# Substitutions in an antibody Fv against ribosomal protein L7Ae

The target is ribosomal protein L7Ae from Erysipelothrix: MFDKQKMLNTLGLCQRGRKLVYGDELLPAITKNKVYAVVLADNASERTRKQIQDKCNTAGIPVIGGITREELSWSIGMTNRVAVGVSDRGFSKVFKSYLVERGDVVSE

The starting Fv, with its heavy (HC) and light (LC) chains each numbered sequentially: VH: QVQLVQSGAEVKKPGASVKVSCKVSGYSITDFAIHWVRQAPGKGLEWMGGFASPLNMSIYAQKFQGRVTMTEDTSTDTAYMELSSLRSEDTAVYYCATAGGFGWLPTYFDPWGQGTLVTVSS VL: QSVVTQPPSVSAAPGQKVTISCSGSSSYFEFEYVSWYQQLPGTAPKLLIYDNNKRPSGIPDRFSGSKSGTSATLGITGLQTGDEADYYCGTVDFSEPKWVFGGGTKLTVL

Computed backbone of the complex, before any changes:
């Protein structure tokens, strides 16, 4: 079963550790493989979701969903954030483990 | 600036429920999360859970899951903690506290209410 | 049972310095923030230190916090008899997840 509280708490931990990339730096970081997982809000616009998923597919970076932009933003102490990249391999493995717990396909 | 004022002491019998209130002044309760921490006589602090008003979501410690409900009345800026099926082990001072910093679980608590003694005795 | 542990008691004379440890057992402790609370007899806990080493307004600078690796430390210098209290560290236990407090440390000023 997906544990939303664990995922939100992991986002908070990553933010405190300064291991998140967001805003204008996110897409370049995906293209340059400087992030190892991306968390994408379910209620981001269709255009934003497609853009990020396409870039991540090309770079071989897994995309993790299951939360809203409101939940994502709250967990990291910000507003209006729809996506973040995880810049630490250790933390990225934790996010990838949530996909396995749900039975989702995990990209390498 | 922010003050949390709790309801008065309560005496309950085993099996009853108690509802403790926490009135917030100095900000709107909808801007922050209120958490609850209890302390049995002579013991340490025990986190029970909290309510994140902006997300309309609650977080309960596993120990209290199924017995505790944390709610708010935004019209009176008041948070509530209700604990059911009381046992003598639930005798404690119950504190409300404002969540500080950021995150689903906060980084600290400040300020705290004055505490509400709940005594469960037959 | 606690992700963090504290010594049950410490003591020192007025004017001396004391430190109180908060030892983390989780591999994620390095990334979590630690906060410290003073509880004077018969009163609610009071925040002394947040985000490992920051003091809220009104807390004198003789209270300090630090965190390194698997341990956090509260330092109190120039001890006063009014410092006699219970002291708690607190942090997030990432594994459950939940908020946890240490077991508390009773400071006696002799």
């Amino acid at each position: 079963m997906f544990d939303k509280q664990k995922m939100l708490n992991t986002l908070g931990l990553c933010q405190r550790g300064r291991k998140l990339v967001y805003g204008d730096e996110l897409l370049p970081a995906i293209t340059k493989n400087k992030v190892y997982a991306v968390v994408l809000a379910d209620n981001a616009s269709e255009r934003t979701r497609k853009q990020i998923q396409d870039k991540c597919n090309t770079a071989g970076i897994p995309v993790i969903g299951g939360i809203t932009r409101e939940e994502l933003s709250w967990s990291i102490g910000m507003t209006n954030r729809v996506a973040v990249g995880v810049s630490d391999r250790g933390f990225s493995k934790v996010f990838k483990s949530y996909l396995v717990e749900r039975g989702d396909v995990v990209s390498e | 600036q922010v003050q949390l004022v709790q309801s008065g002491a309560e005496v309950k019998k085993p099996g009853a429920s108690v509802k403790v209130s926490c009135k917030v002044s100095g900000y709107s309760i909808t801007d922050f999360a209120i958490h609850w921490v209890r302390q049995a006589p002579g013991k340490g602090l025990e986190w029970m859970g909290g309510f994140a008003s902006p997300l309309n979501m609650s977080i309960y410690a596993q120990k209290f899951q199924g017995r505790v409900t944390m709610t708010e009345d935004t019209s009176t800026d008041t948070a509530y903690m209700e604990l059911s099926s009381l046992r003598s082990e639930d005798t404690a001072v119950y504190y409300c506290a404002t969540a500080g910093g950021f995150g689903w679980l906060p980084t600290y608590f400040d300020p705290w209410g004055q505490g509400t003694l709940v005594t469960v005795s037959s | 049972q606690s992700v963090v542990t504290q010594p049950p008691s410490v003591s020192a004379a007025p004017g001396q310095k004391v430190t109180i440890s908060c030892s983390g057992s989780s591999s994620y402790f390095e990334f979590e923030y630690v906060s410290w609370y003073q509880q004077l007899p018969g009163t609610a806990p009071k925040l002394l230190i947040y985000d490992n080493n920051k003091r809220p307004s009104g807390i004198p600078d003789r209270f300090s916090g630090s965190k390194s690796g698997t341990s956090a430390t509260l330092g109190i210098t120039g001890l006063q008899t009014g410092d006699e209290a219970d002291y708690y560290c607190g942090t997030v236990d990432f594994s459950e997840p939940k908020w946890v407090f240490g077991g508390g440390t009773k400071l006696t000023v002799l």

All structures and changes in binding described here are computed, not measured.

## HC P54L and HC G103N

HC P54 in CDR-H2 rests against target W74, while HC G103 in CDR-H3 grazes target W74 and S75. For this binder, the pair is predicted to hinder binding severely. No reliable pose emerges. Losing proline's rigidity or glycine's compactness could disturb the fit around W74, but the two effects cannot be separated.

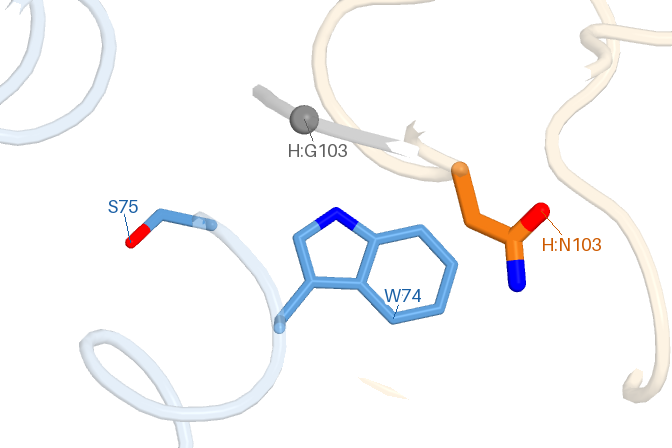
HC G103N is laid onto the starting pose beside target W74 and S75, with the old side chain gray, the new one orange and target residues blue. In every panel, a dashed line is a polar contact in that particular model; only those that persist from model to model count as bonds in the text.

## HC P54V and LC F94Y

The starting design remains the template, meaning the best design so far. HC P54 touches target W74, and LC F94 in CDR-L3 lies against target N9, T10 and L13. The computed verdict on this pair is reduced binding. Valine still meets W74, while tyrosine leaves N9 and reaches target K6 and V94. These contacts do not explain the loss.

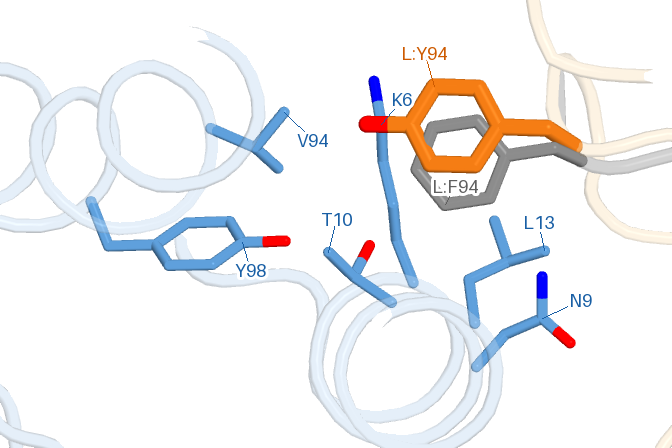
LC F94Y is shown among target K6, N9, T10, L13 and V94.

## HC F102Y

HC F102 in CDR-H3 nestles among target Q15, R16, I76 and G77. With the added hydroxyl, predicted affinity roughly holds. Tyrosine keeps these contacts and hydrogen-bonds to the R16 backbone, suggesting that the shared ring does most of the work. The template keeps phenylalanine.

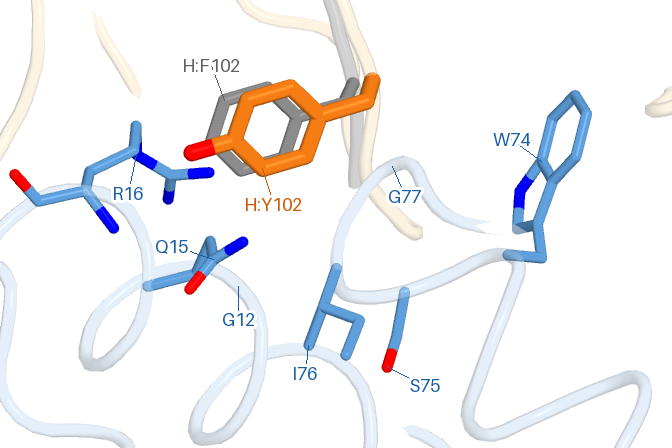
HC F102Y is shown with target Q15, R16, I76 and G77.

## LC F94S

This substitution removes the ring that contacts target N9, T10 and L13. It is expected to leave the binder holding the target much more tightly. Serine hydrogen-bonds to N9, and the HC F102 backbone gains a hydrogen bond to target R16. A small polar group probably suits the N9 amide better than a bulky ring does. This variant becomes the template.

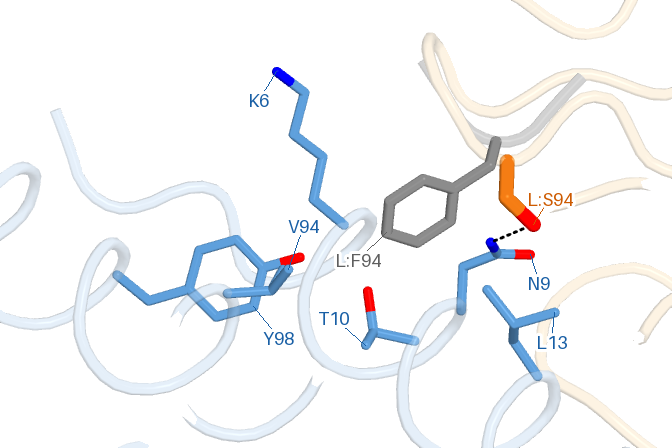
LC F94S is shown beside target N9, T10 and L13.

## LC E32M and LC V92L

LC E32 in CDR-L1 touches target L13 and forms a salt bridge with target R16. LC V92 in CDR-L3 only brushes target N9 and R16. Under these substitutions, modelled binding is far worse, and the complex cannot be placed with confidence. Methionine cannot form a salt bridge, and leucine may crowd its neighbors, so either could be responsible.

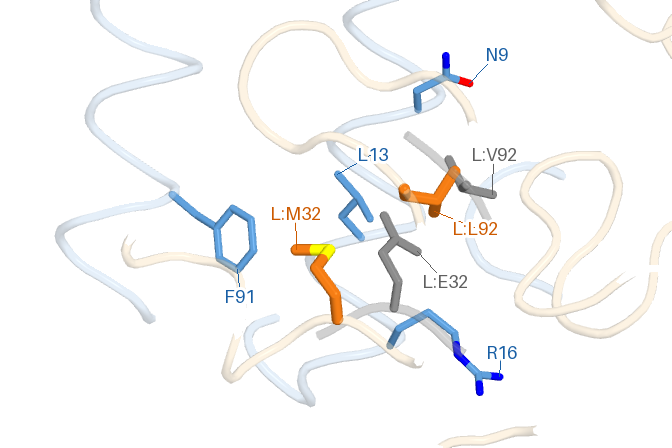
LC E32M and LC V92L are shown with target N9, L13, R16 and F91.

## HC L55F

HC L55 in CDR-H2 leans on E70, E71 and W74 of a target helix. For this binder, phenylalanine here is predicted to hinder binding. The ring retains E71 and W74 but loses E70, perhaps because a flat, larger side chain follows the helix surface less closely.

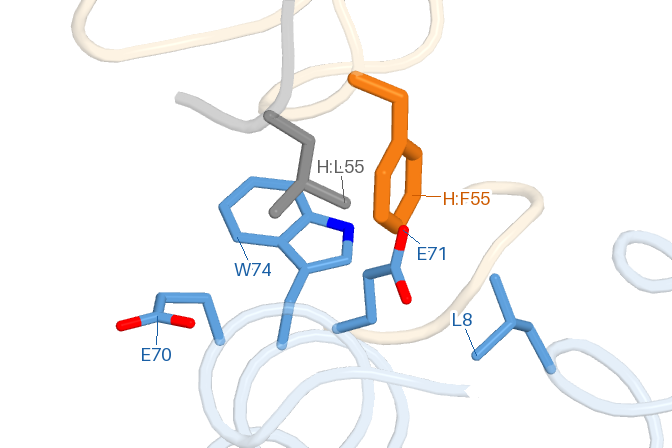
HC L55F is shown against target E70, E71 and W74.

## HC L105E and LC Y33N

HC L105 in CDR-H3 skims target N9 and R16, and LC Y33 in CDR-L1 lies against R16. The computed verdict is greatly reduced binding, with no dependable pose. An acid near arginine can look attractive, but burying a charge is costly unless it pairs well. That cost, the loss of the tyrosine ring, or both may account for the result.

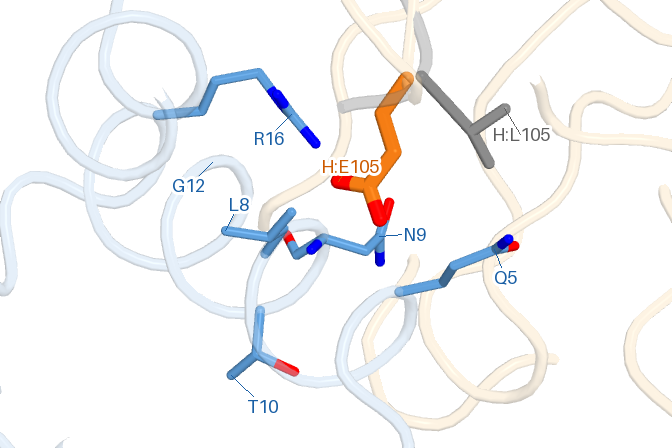
HC L105E is laid onto the template's pose near target L8, N9, G12 and R16.

## HC L55I and LC V92Q

HC L55 contacts target E70, E71 and W74, while LC V92 scarcely reaches target N9 and R16. After both substitutions, predicted affinity stays about level, and the template is unchanged.

Isoleucine keeps E70 and W74, and glutamine hydrogen-bonds to N9 and R16. LC E32 loses its salt bridge and its contact with target L13, while the LC F31 backbone picks up R16. The new hydrogen bonds may offset these losses.

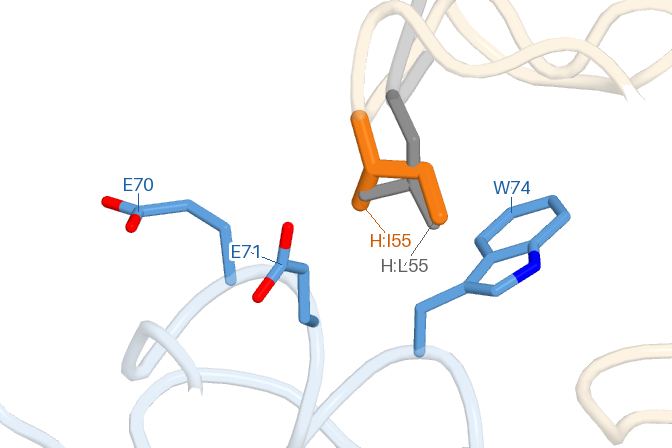
HC L55I is shown beside target E70, E71 and W74.

## LC F31D and LC S94F

LC F31 in CDR-L1 covers target L13 and F91, and LC S94 hydrogen-bonds to target N9. The pair is expected to leave the binder holding the target much less tightly. Aspartate retains only F91, LC F94 resumes its old contacts, and HC W104 loses its packing against target Q5 and N9. Undoing the favorable serine probably explains at least part of the loss, and a charge beside hydrophobic residues may add to it.

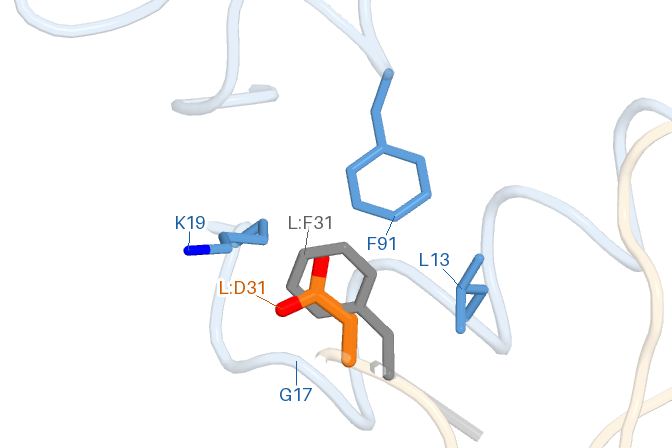
LC F31D is shown with target L13, G17, K19 and F91.

## LC E32D

This substitution keeps the charge but shortens the side chain that touches target L13 and pairs with target R16. Under LC E32D, modelled binding is far worse. No trustworthy pose is available to inspect, but charge alone appears insufficient: glutamate's extra methylene may be needed to reach the arginine.

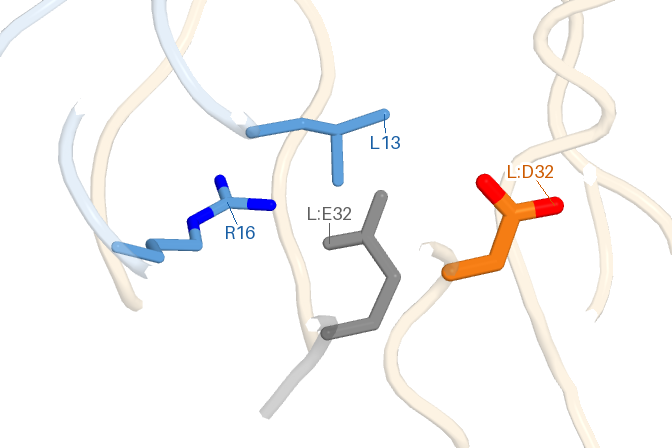
LC E32D is shown near target L13 and R16.

## HC L105I and LC S95W

HC L105 lightly touches target N9 and R16, as LC S95 in CDR-L3 does target K6. For this binder, the pair is predicted to help binding, and both substitutions enter the template.

Isoleucine only grazes N9, and tryptophan only grazes K6. Nearby, however, LC E96 gains a salt bridge with K6, the LC D93 backbone hydrogen-bonds to N9, and HC W104 hydrogen-bonds to target Q5. Some contacts disappear, including that of LC F31 with target L13. The benefit may come from repositioning the loops, and neither substitution can be credited alone.

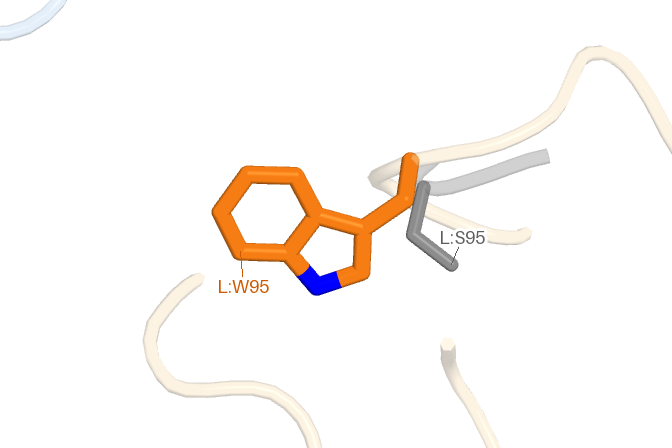
LC S95W is shown with no target residue close enough to draw.

## LC E32H

In the new template, LC E32 still meets target L13 and pairs with target R16. The computed verdict on histidine is sharply reduced binding. It makes only glancing contact with L13, and the salt bridge is gone. Mostly neutral histidine is probably a poor partner for the arginine.

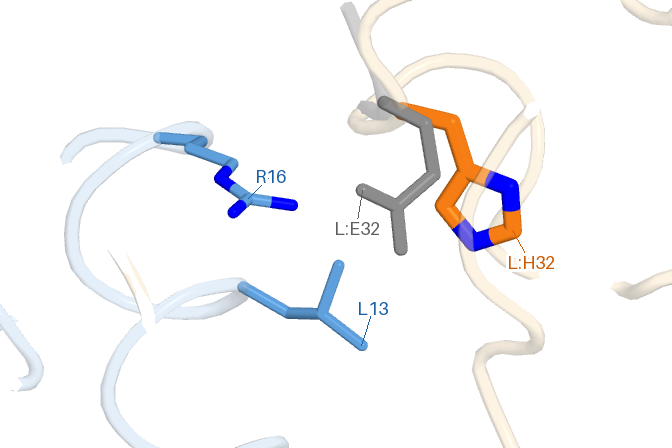
LC E32H is shown beside target L13 and R16.

## HC F102R

Arginine replaces the ring lying among target Q15, R16, I76 and G77. As a result, predicted affinity decreases steeply. Of these contacts, only G77 remains. The likely causes are lost aromatic packing and a positive charge close to target R16.

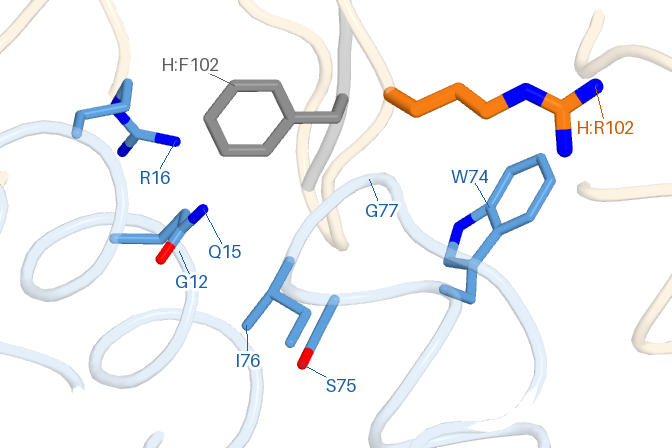
HC F102R is shown among target Q15, R16, I76 and G77.

## HC F102K

Lysine now replaces the same ring, which spans target Q15, R16, I76 and G77. This is expected to leave the binder holding the target far less tightly. The side chain packs only against G77, although its backbone hydrogen-bonds to R16. As with arginine, a flexible cation seems unable to stand in for a ring.

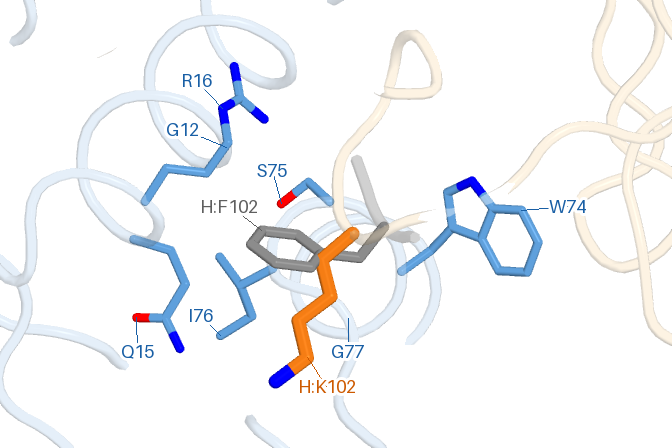
HC F102K is shown with target Q15, R16, I76 and G77.

## LC Y28D

LC Y28 in CDR-L1 sits against target L13 and F91. Under LC Y28D, modelled binding is far worse, and no convincing pose forms. Aspartate probably covers this hydrophobic patch poorly and is costly to strip of water.

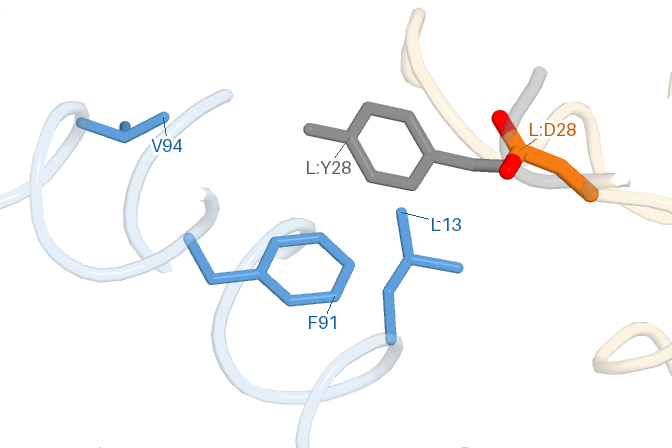
LC Y28D is shown near target L13, F91 and V94.

## The final design and what the target wants

The best design carries LC F94S, HC L105I and LC S95W, and is predicted to bind far better than the starting Fv.

Its sequence is: VH: QVQLVQSGAEVKKPGASVKVSCKVSGYSITDFAIHWVRQAPGKGLEWMGGFASPLNMSIYAQKFQGRVTMTEDTSTDTAYMELSSLRSEDTAVYYCATAGGFGWIPTYFDPWGQGTLVTVSS VL: QSVVTQPPSVSAAPGQKVTISCSGSSSYFEFEYVSWYQQLPGTAPKLLIYDNNKRPSGIPDRFSGSKSGTSATLGITGLQTGDEADYYCGTVDSWEPKWVFGGGTKLTVL

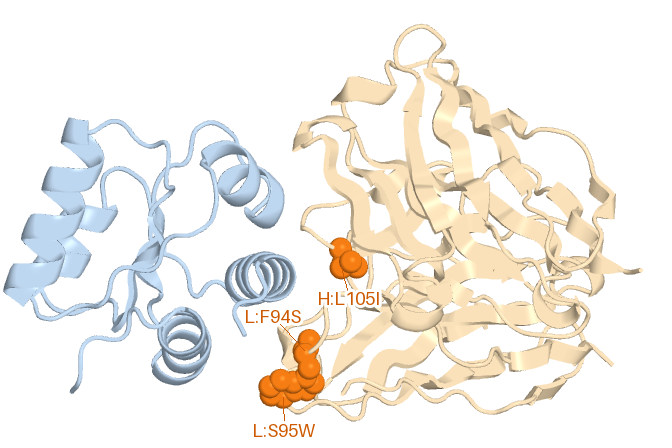
The final complex is shown with the target pale blue, the binder pale orange and the substituted side chains as orange spheres.

The predictions favor an aromatic ring at HC 102, either phenylalanine or tyrosine, against target Q15, R16, I76 and G77. They also favor keeping LC Y28 over target L13 and F91. Target R16 appears to need a well-placed partner: glutamate at LC 32 serves, although hydrogen bonds may compensate when its salt bridge opens. Beside target N9, small polar serine at LC 94 is preferred to a ring, and HC I105 with LC W95 is favored as a pair.

HC P54, G103 and L55 meet target W74, with an aliphatic side chain preferred to phenylalanine at HC 55. HC W104, LC F31 and LC Y33 add aromatic contacts, though none is tested alone.

The predictions argue against positive charge at HC 102, aspartate on the target's L13 and F91 patch, and a shorter or neutral side chain at LC 32.